Mutating a nanobody against an ABM domain-containing protein

The target is an ABM domain-containing protein from Alteromonadales.

Target sequence: MQVLELVTFKAKAGTSHEKIIELNELVMEKVKEFQGFIYRSLCYQSTNQSWIDVVYWQDEASAKLAQEQFMQSEVCQQLMSVIDVESTQLQHADILLSSCTQESEQSG

Starting nanobody (VHH), numbered sequentially along the chain: EVQLVESGGGLVQAGGSLRLSCAASGSIGDIIVMGWYRQAPGKQRVVVASISSRGNIEYSNSVKGRFTISRDNAKNTVYLQMNSLKPEDTAVYYCWLFNDQFRFYWGQGTQVTVSS

A model of the two together, with the target as the first chain:
Amino acid sequence: MQVLELVTFKAKAGTSHEKIIELNELVMEKVKEFQGFIYRSLCYQSTNQSWIDVVYWQDEASAKLAQEQFMQSEVCQQLMSVIDVESTQLQHADILLSSCTQESEQSG
Amino acid sequence: EVQLVESGGGLVQAGGSLRLSCAASGSIGDIIVMGWYRQAPGKQRVVVASISSRGNIEYSNSVKGRFTISRDNAKNTVYLQMNSLKPEDTAVYYCWLFNDQFRFYWGQGTQVTVSS
């Protein structure tokens, strides 16, 4: 069962949008190499100043392994230095319907 | 409440060894990764070593071959055996963990000083 990973977080005061995007370009390069990666979009919600990271994984096991690998990476430590870690929330959900799969789409 | 307590720091001569310990207590949850970072005065924090719940171990290049990380799952404790210590290893060493509720926690740090 393919899995949605939804992450929300806020930046530390004084951190620019450009800095968050720059670090998340490095995150993208790292995450795309993990087994089971399908799709990722990083979004910003201006109404509450929250970042939303949407990731699709091939299965729950892939998502959990990727989480472990990411947490041990240098890029994760760089990101943690500029985000409000206490604001971070992560959820997984089963993907029941999607027009975005590894079998049909590789780009959005 | 989660608490991380580091111990084992101190003063040691170059070439010597120290063993750091970090015990986690409180509402820890299931630990996914534990590790160490260090910070020297006026410098940025630097990752030292980490170990995952599955036993995967990562070291920074500056300590590879000299430091060994291990954990005792029953005690929620992570250890850092530091051998062949050099003056550049002088720093405050911080323990950290990341749990299944996606929370990071850090300890207060323990000072390691390596004299030449």

All structures and effects on binding here come from computed models of the complex, not from measurement.

1. S50A changes a CDR2 serine of the binder that hydrogen-bonds to Q72, on a target helix. With S50A introduced, predicted affinity falls. Alanine only grazes Q72, and the missing hydroxyl is the likely cost. The starting design remains the parent, the best design so far, on which the next mutant is built.

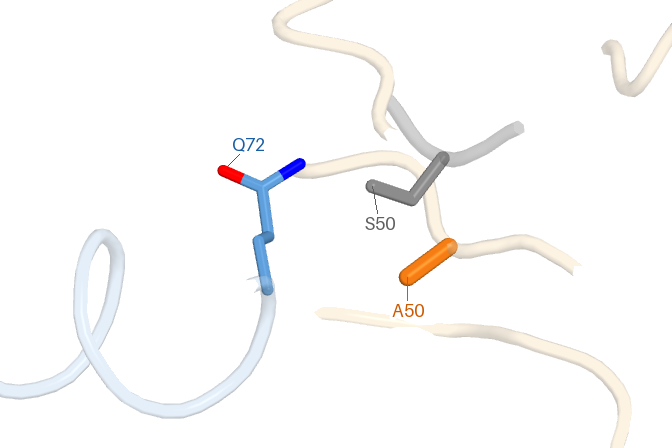
S50A beside target Q72, with the old side chain in gray, the new one in orange and target residues in blue. Here and below, any dashes link polar atoms that lie close in one sampled model; a bond that most other predictions lack is treated as absent in the text.

2. S50A+N56K changes two CDR2 residues that hydrogen-bond to target Q72. Under this pair, predicted affinity goes down sharply, and no reliable binding arrangement emerges. The loss exceeds that of S50A alone, so lysine probably disturbs the polar contacts around Q72 further. Neither mutation is kept.

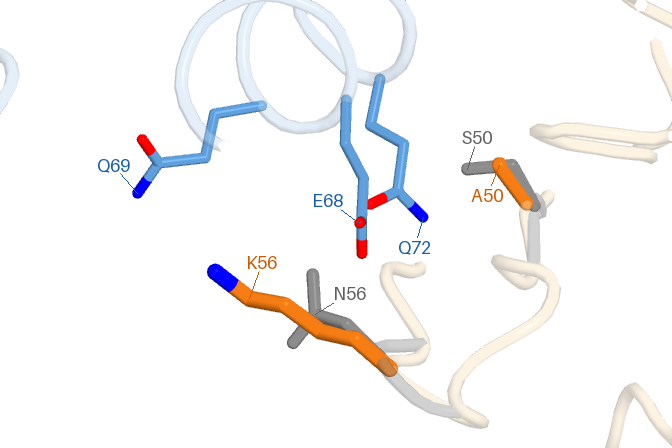
S50A+N56K laid onto the parent's pose, with target E68, Q69 and Q72.

3. I32V shortens a CDR1 side chain that rests on target E68. With I32V in place, the target is predicted to be engaged far better than by the parent. Valine keeps E68 and adds M71. The binder's V33 also gains M71 and its F98 gains C76 and M80, although its F102 leaves L90. Removing one carbon seems to let the binder settle against the target's hydrophobic residues. This mutant becomes the parent.

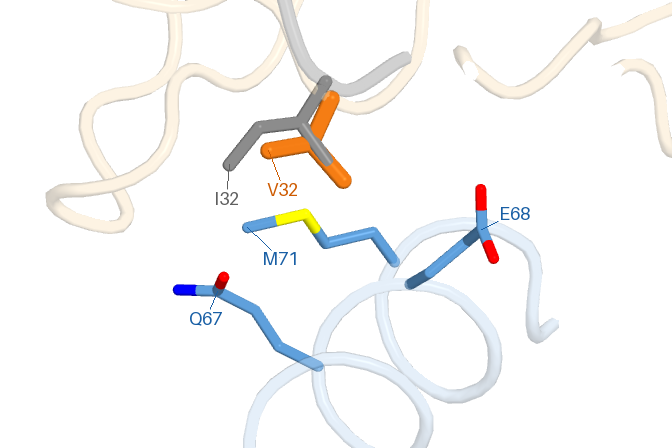
I32V with target Q67, E68 and M71.

4. N99L+F104H alters CDR3, where N99 skims target Q67 and M71 and F104 lies against M80 and V85. This variant's predicted affinity is greatly decreased relative to the parent, and its placement is uncertain. A smaller, more polar histidine may suit methionine and valine poorly, but the two mutations cannot be separated. Both are dropped.

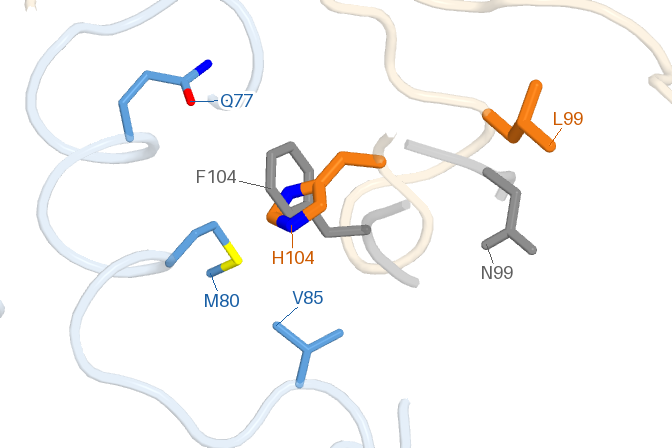
N99L+F104H with target Q77, M80 and V85.

5. S52L replaces a CDR2 serine that touches and hydrogen-bonds to target E68. Against the target, this variant is predicted to perform far worse than the parent. Leucine contacts E68 and Q72 but cannot make the hydrogen bond. Elsewhere, the binder gains contacts from F102 to L90 and F104 to M71, and loses those from V32 to M71, V33 to Q72 and F98 to C76. In this parent, leucine may unsettle the fit that came with I32V. It is not kept.

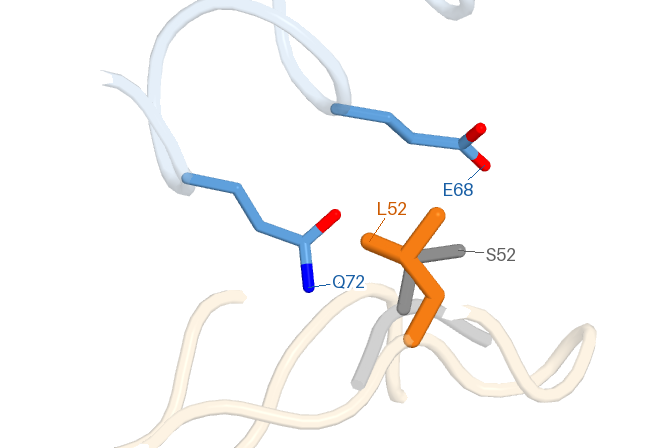
S52L with target E68 and Q72.

6. F102W+R103K changes neighbors in CDR3. F102 contacts target F70, M71, C76, M80 and T88, while R103 hydrogen-bonds to the backbone of E86 and T88. Predicted binding under this pair is improved. W102 covers Q67, F70, M71, C76 and L90 and makes a backbone hydrogen bond with T88, while K103 retains only the T88 bond. The broader ring plausibly suits this largely hydrophobic patch, though neither mutation is tested alone. The pair joins I32V in the new parent.

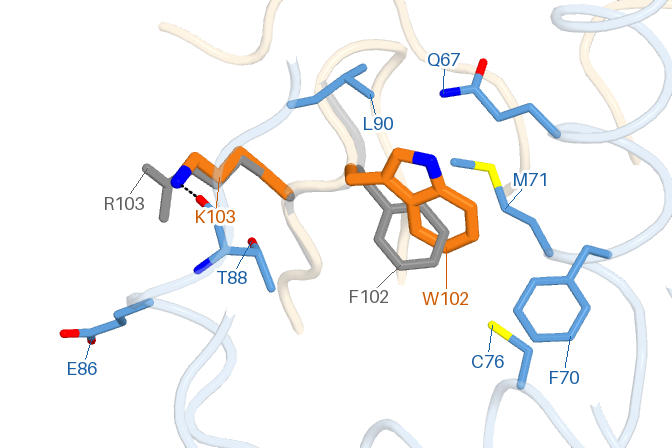
F102W+R103K with target Q67, F70, M71, C76, E86, T88 and L90.

7. V33P alters a CDR1 valine that sits against target M71 and Q72. With V33P introduced, modelled affinity falls. Proline keeps both contacts, but the binder's N56 loses a hydrogen bond to Q72. Its rigid backbone may shift the neighboring loops. The parent stands.

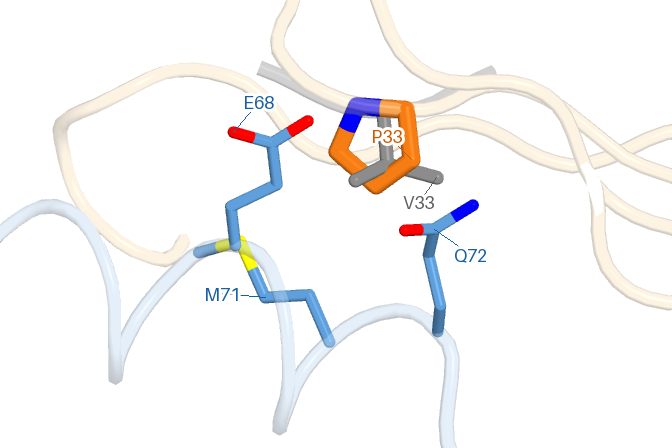
V33P with target E68, M71 and Q72.

8. V32A+N56K changes the valine touching target E68 and M71 and the asparagine that hydrogen-bonds twice to Q72. Under this pair, predicted affinity goes down. A32 keeps both partners, while K56 keeps only the backbone bond. Contacts with E68 reshuffle: the binder's V33 and S53 gain them, and S52 and R54 each lose one. Either reduced bulk at 32 or the lost amide at 56 could be responsible. Neither mutation is retained.

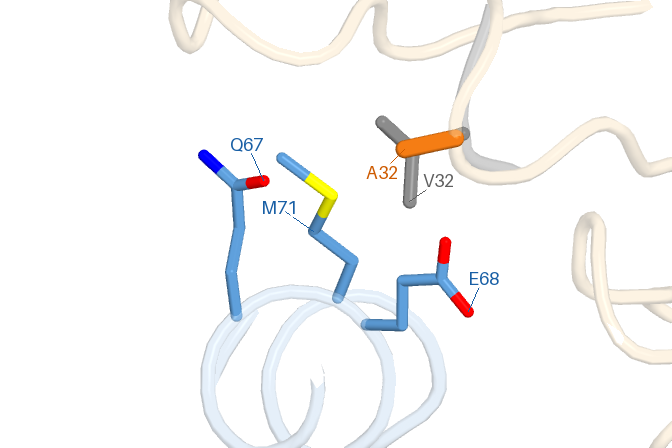
V32A with target Q67, E68 and M71.

9. V33F enlarges the binder residue next to target M71 and Q72. With V33F in place, the target is predicted to be engaged far worse than by the parent, and the binder finds no dependable position. There is probably too little room for an aromatic ring. Valine stays.

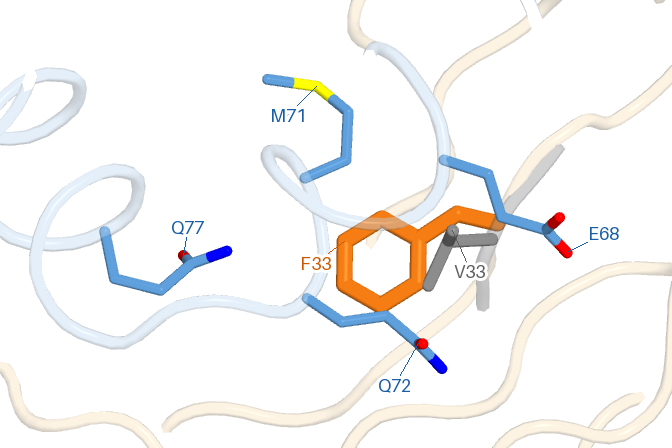
V33F with target E68, M71, Q72 and Q77.

10. V32R puts a long, charged side chain where valine meets target E68 and M71. This variant's computed affinity is decreased relative to the parent. Arginine forms a salt bridge with E68 and a hydrogen bond with Q67, but it also approaches the target's positive K64, and the binder's S52 loses its bond to E68. Repulsion and extra bulk may outweigh the new polar contacts. The mutation is dropped.

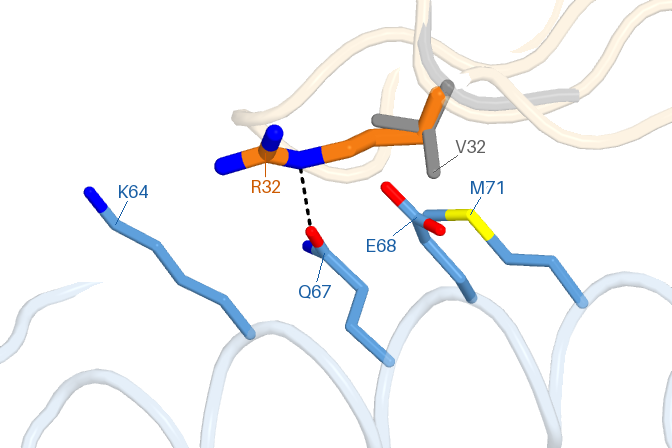
V32R with target K64, Q67, E68 and M71.

11. S52L again replaces the serine bonded to target E68, now in the parent carrying F102W+R103K. Against the target, this variant is predicted to perform better than the parent. Leucine lies against E68 and Q72 as in mutant 5, but only the contact from binder V33 to Q72 is lost elsewhere. The altered CDR3 may hold the binder steadily enough for leucine's packing to pay off. The same mutation can thus have opposite effects in different parents. This mutant becomes the parent.

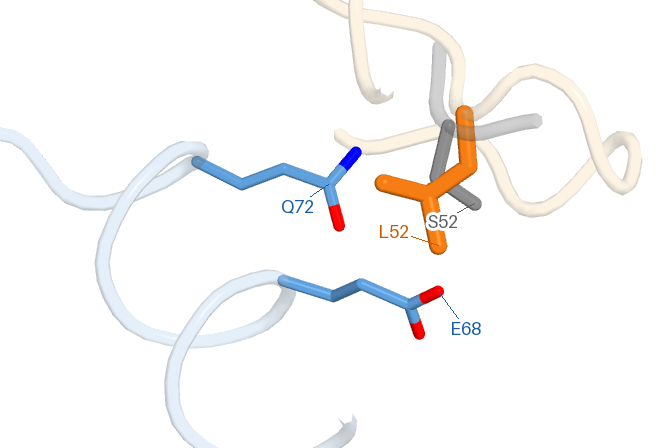
S52L in the F102W+R103K background, with target E68 and Q72.

12. D30E lengthens an acidic CDR1 residue that has no consistent contact with the target. Predicted binding under D30E is roughly preserved. Glutamate makes no stable contact either, which probably explains the neutral result, although binder N56 loses its backbone bond to Q72 and W102 leaves Q67. The parent is unchanged.

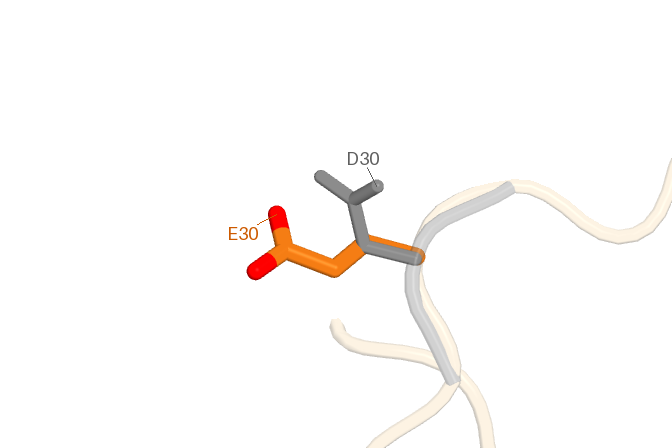
D30E, with no target residue close enough to be drawn.

13. V32L+K103N changes the valine on target E68 and M71 and the lysine bonded to the T88 backbone. With the pair introduced, predicted affinity falls steeply, and the complex cannot be modelled with confidence. Leucine may crowd position 32, as isoleucine seemed to, or asparagine may be too short to reach T88. Neither is kept.

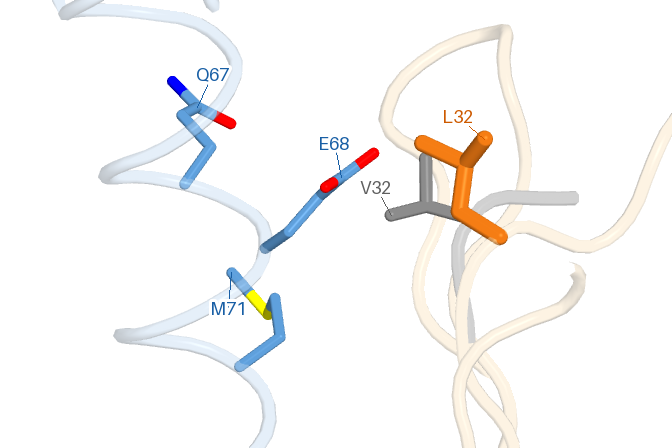
V32L with target Q67, E68 and M71.

14. I57L+D100I alters two peripheral residues: I57 in CDR2 brushes target Q72, and D100 in CDR3 brushes Q67 and L90. Under this pair, predicted affinity goes down sharply, with no trustworthy placement of the binder. Such faint contacts do not explain the loss, which might instead involve loop shape. Both mutations are dropped.

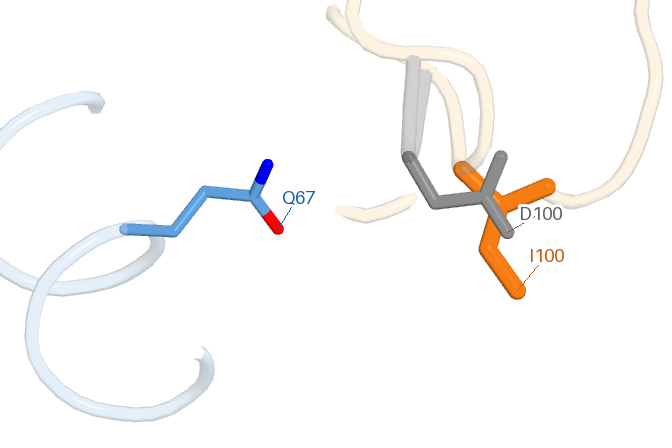
D100I laid onto the parent's pose, with target Q67.

15. L52S+Q101G reverts the leucine on target E68 and Q72 and removes a CDR3 side chain that grazes L90. With both in place, the target is predicted to be engaged far worse than by the parent. S52 regains its hydrogen bond to E68 and G101 still grazes L90, but the binder's framework R45 loses Q77 and S81. The reversion gives up the gain of mutant 11, and glycine may also loosen CDR3. The parent stands.

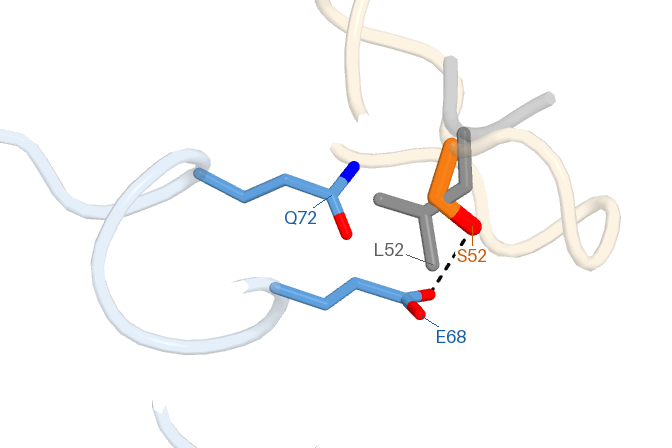
L52S with target E68 and Q72.

16. L52R puts a positive charge in place of the leucine touching target E68 and Q72. This variant's predicted affinity is greatly decreased relative to the parent, and no convincing arrangement is found. Binder R54 already pairs with E68, so a second arginine may bring only crowding and repulsion. Leucine stays.

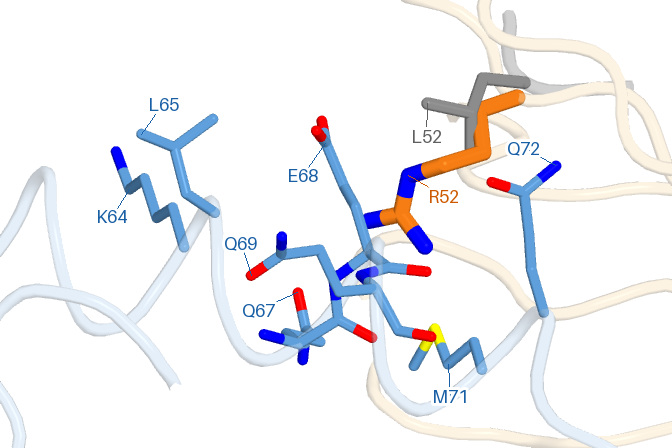
L52R laid onto the parent's pose, with nearby target residues including K64, E68 and Q72.

17. W102V shrinks the CDR3 residue spanning target Q67, F70, M71 and L90. Against the target, this variant is predicted to perform far worse than the parent. Valine reaches only L90, which suggests that this patch needs a broad side chain as well as a hydrophobic one. Tryptophan stays.

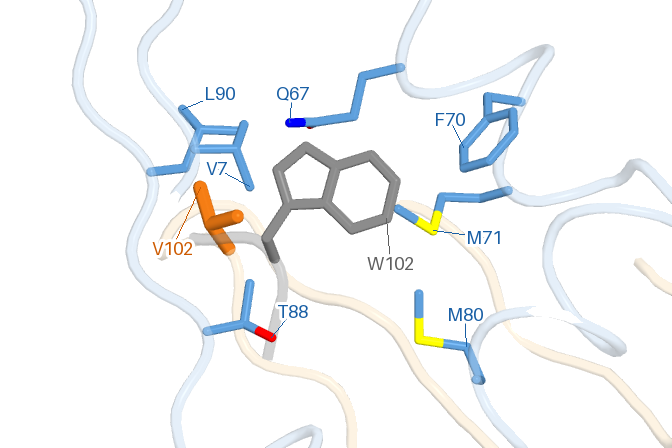
W102V with surrounding target residues including Q67, F70, M71 and L90.

18. F98Y+D100K changes two CDR3 residues: F98 lies against target M71, C76 and M80, while D100 only skirts Q67 and L90. Predicted binding under this pair is severely impaired. Y98 keeps all three partners and K100 makes a backbone hydrogen bond with Q67, but binder R45 loses Q77 and S81. A hydroxyl among nonpolar residues or the charge reversal could be the cause. Neither mutation is kept.

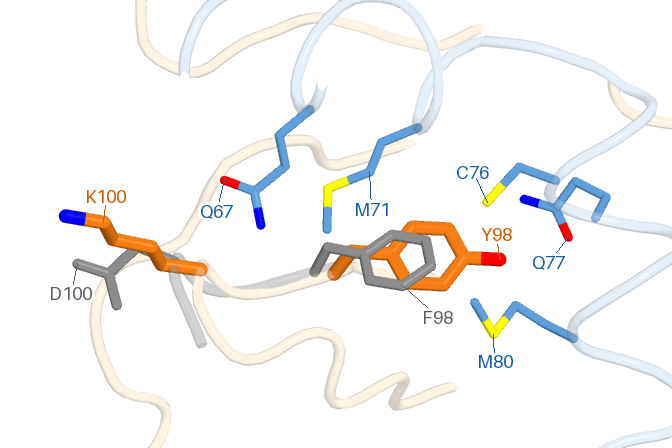
F98Y+D100K with target Q67, M71, C76, Q77 and M80.

The best design overall is mutant 11, which carries I32V+S52L+F102W+R103K. It has a confidently modelled interface and is predicted to bind far better than the starting nanobody.

Final sequence: EVQLVESGGGLVQAGGSLRLSCAASGSIGDIVVMGWYRQAPGKQRVVVASILSRGNIEYSNSVKGRFTISRDNAKNTVYLQMNSLKPEDTAVYYCWLFNDQWKFYWGQGTQVTVSS

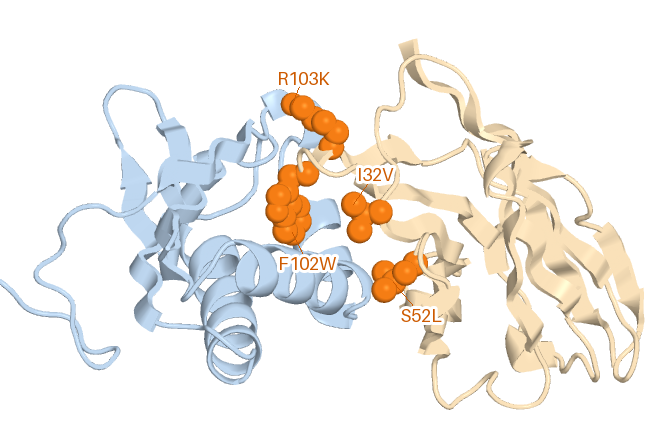
The final complex, with the target in pale blue, the binder in pale orange and the side chains that differ from the start as orange spheres.

For this target, the predictions favor aromatic CDR3 side chains over its hydrophobic surface. Binder W102 covers target F70, M71 and L90, F98 covers M71, C76 and M80, and F104 covers M80 and V85. Position 102 has the clearest need for a large ring, since the other two were changed only in pairs. Beside target E68 and M71, the predictions favor compact valines at binder positions 32 and 33. Leucine at 52 is favored only with W102 and K103 present.

Polar contacts complete the modelled interface. Binder S50 and N56 hydrogen-bond to target Q72, R54 pairs with E68, K103 bonds to the T88 backbone, and framework R45 and V47 engage Q77 and E74.

The predictions argue against removing the hydroxyl at 50, placing proline or phenylalanine at 33, shrinking 102 to valine, or adding arginine at 32 or 52 despite the nearby acidic E68. They also advise caution at binder positions 99 to 101, which have little contact with the target: every double mutant that included one of them is predicted to bind far worse.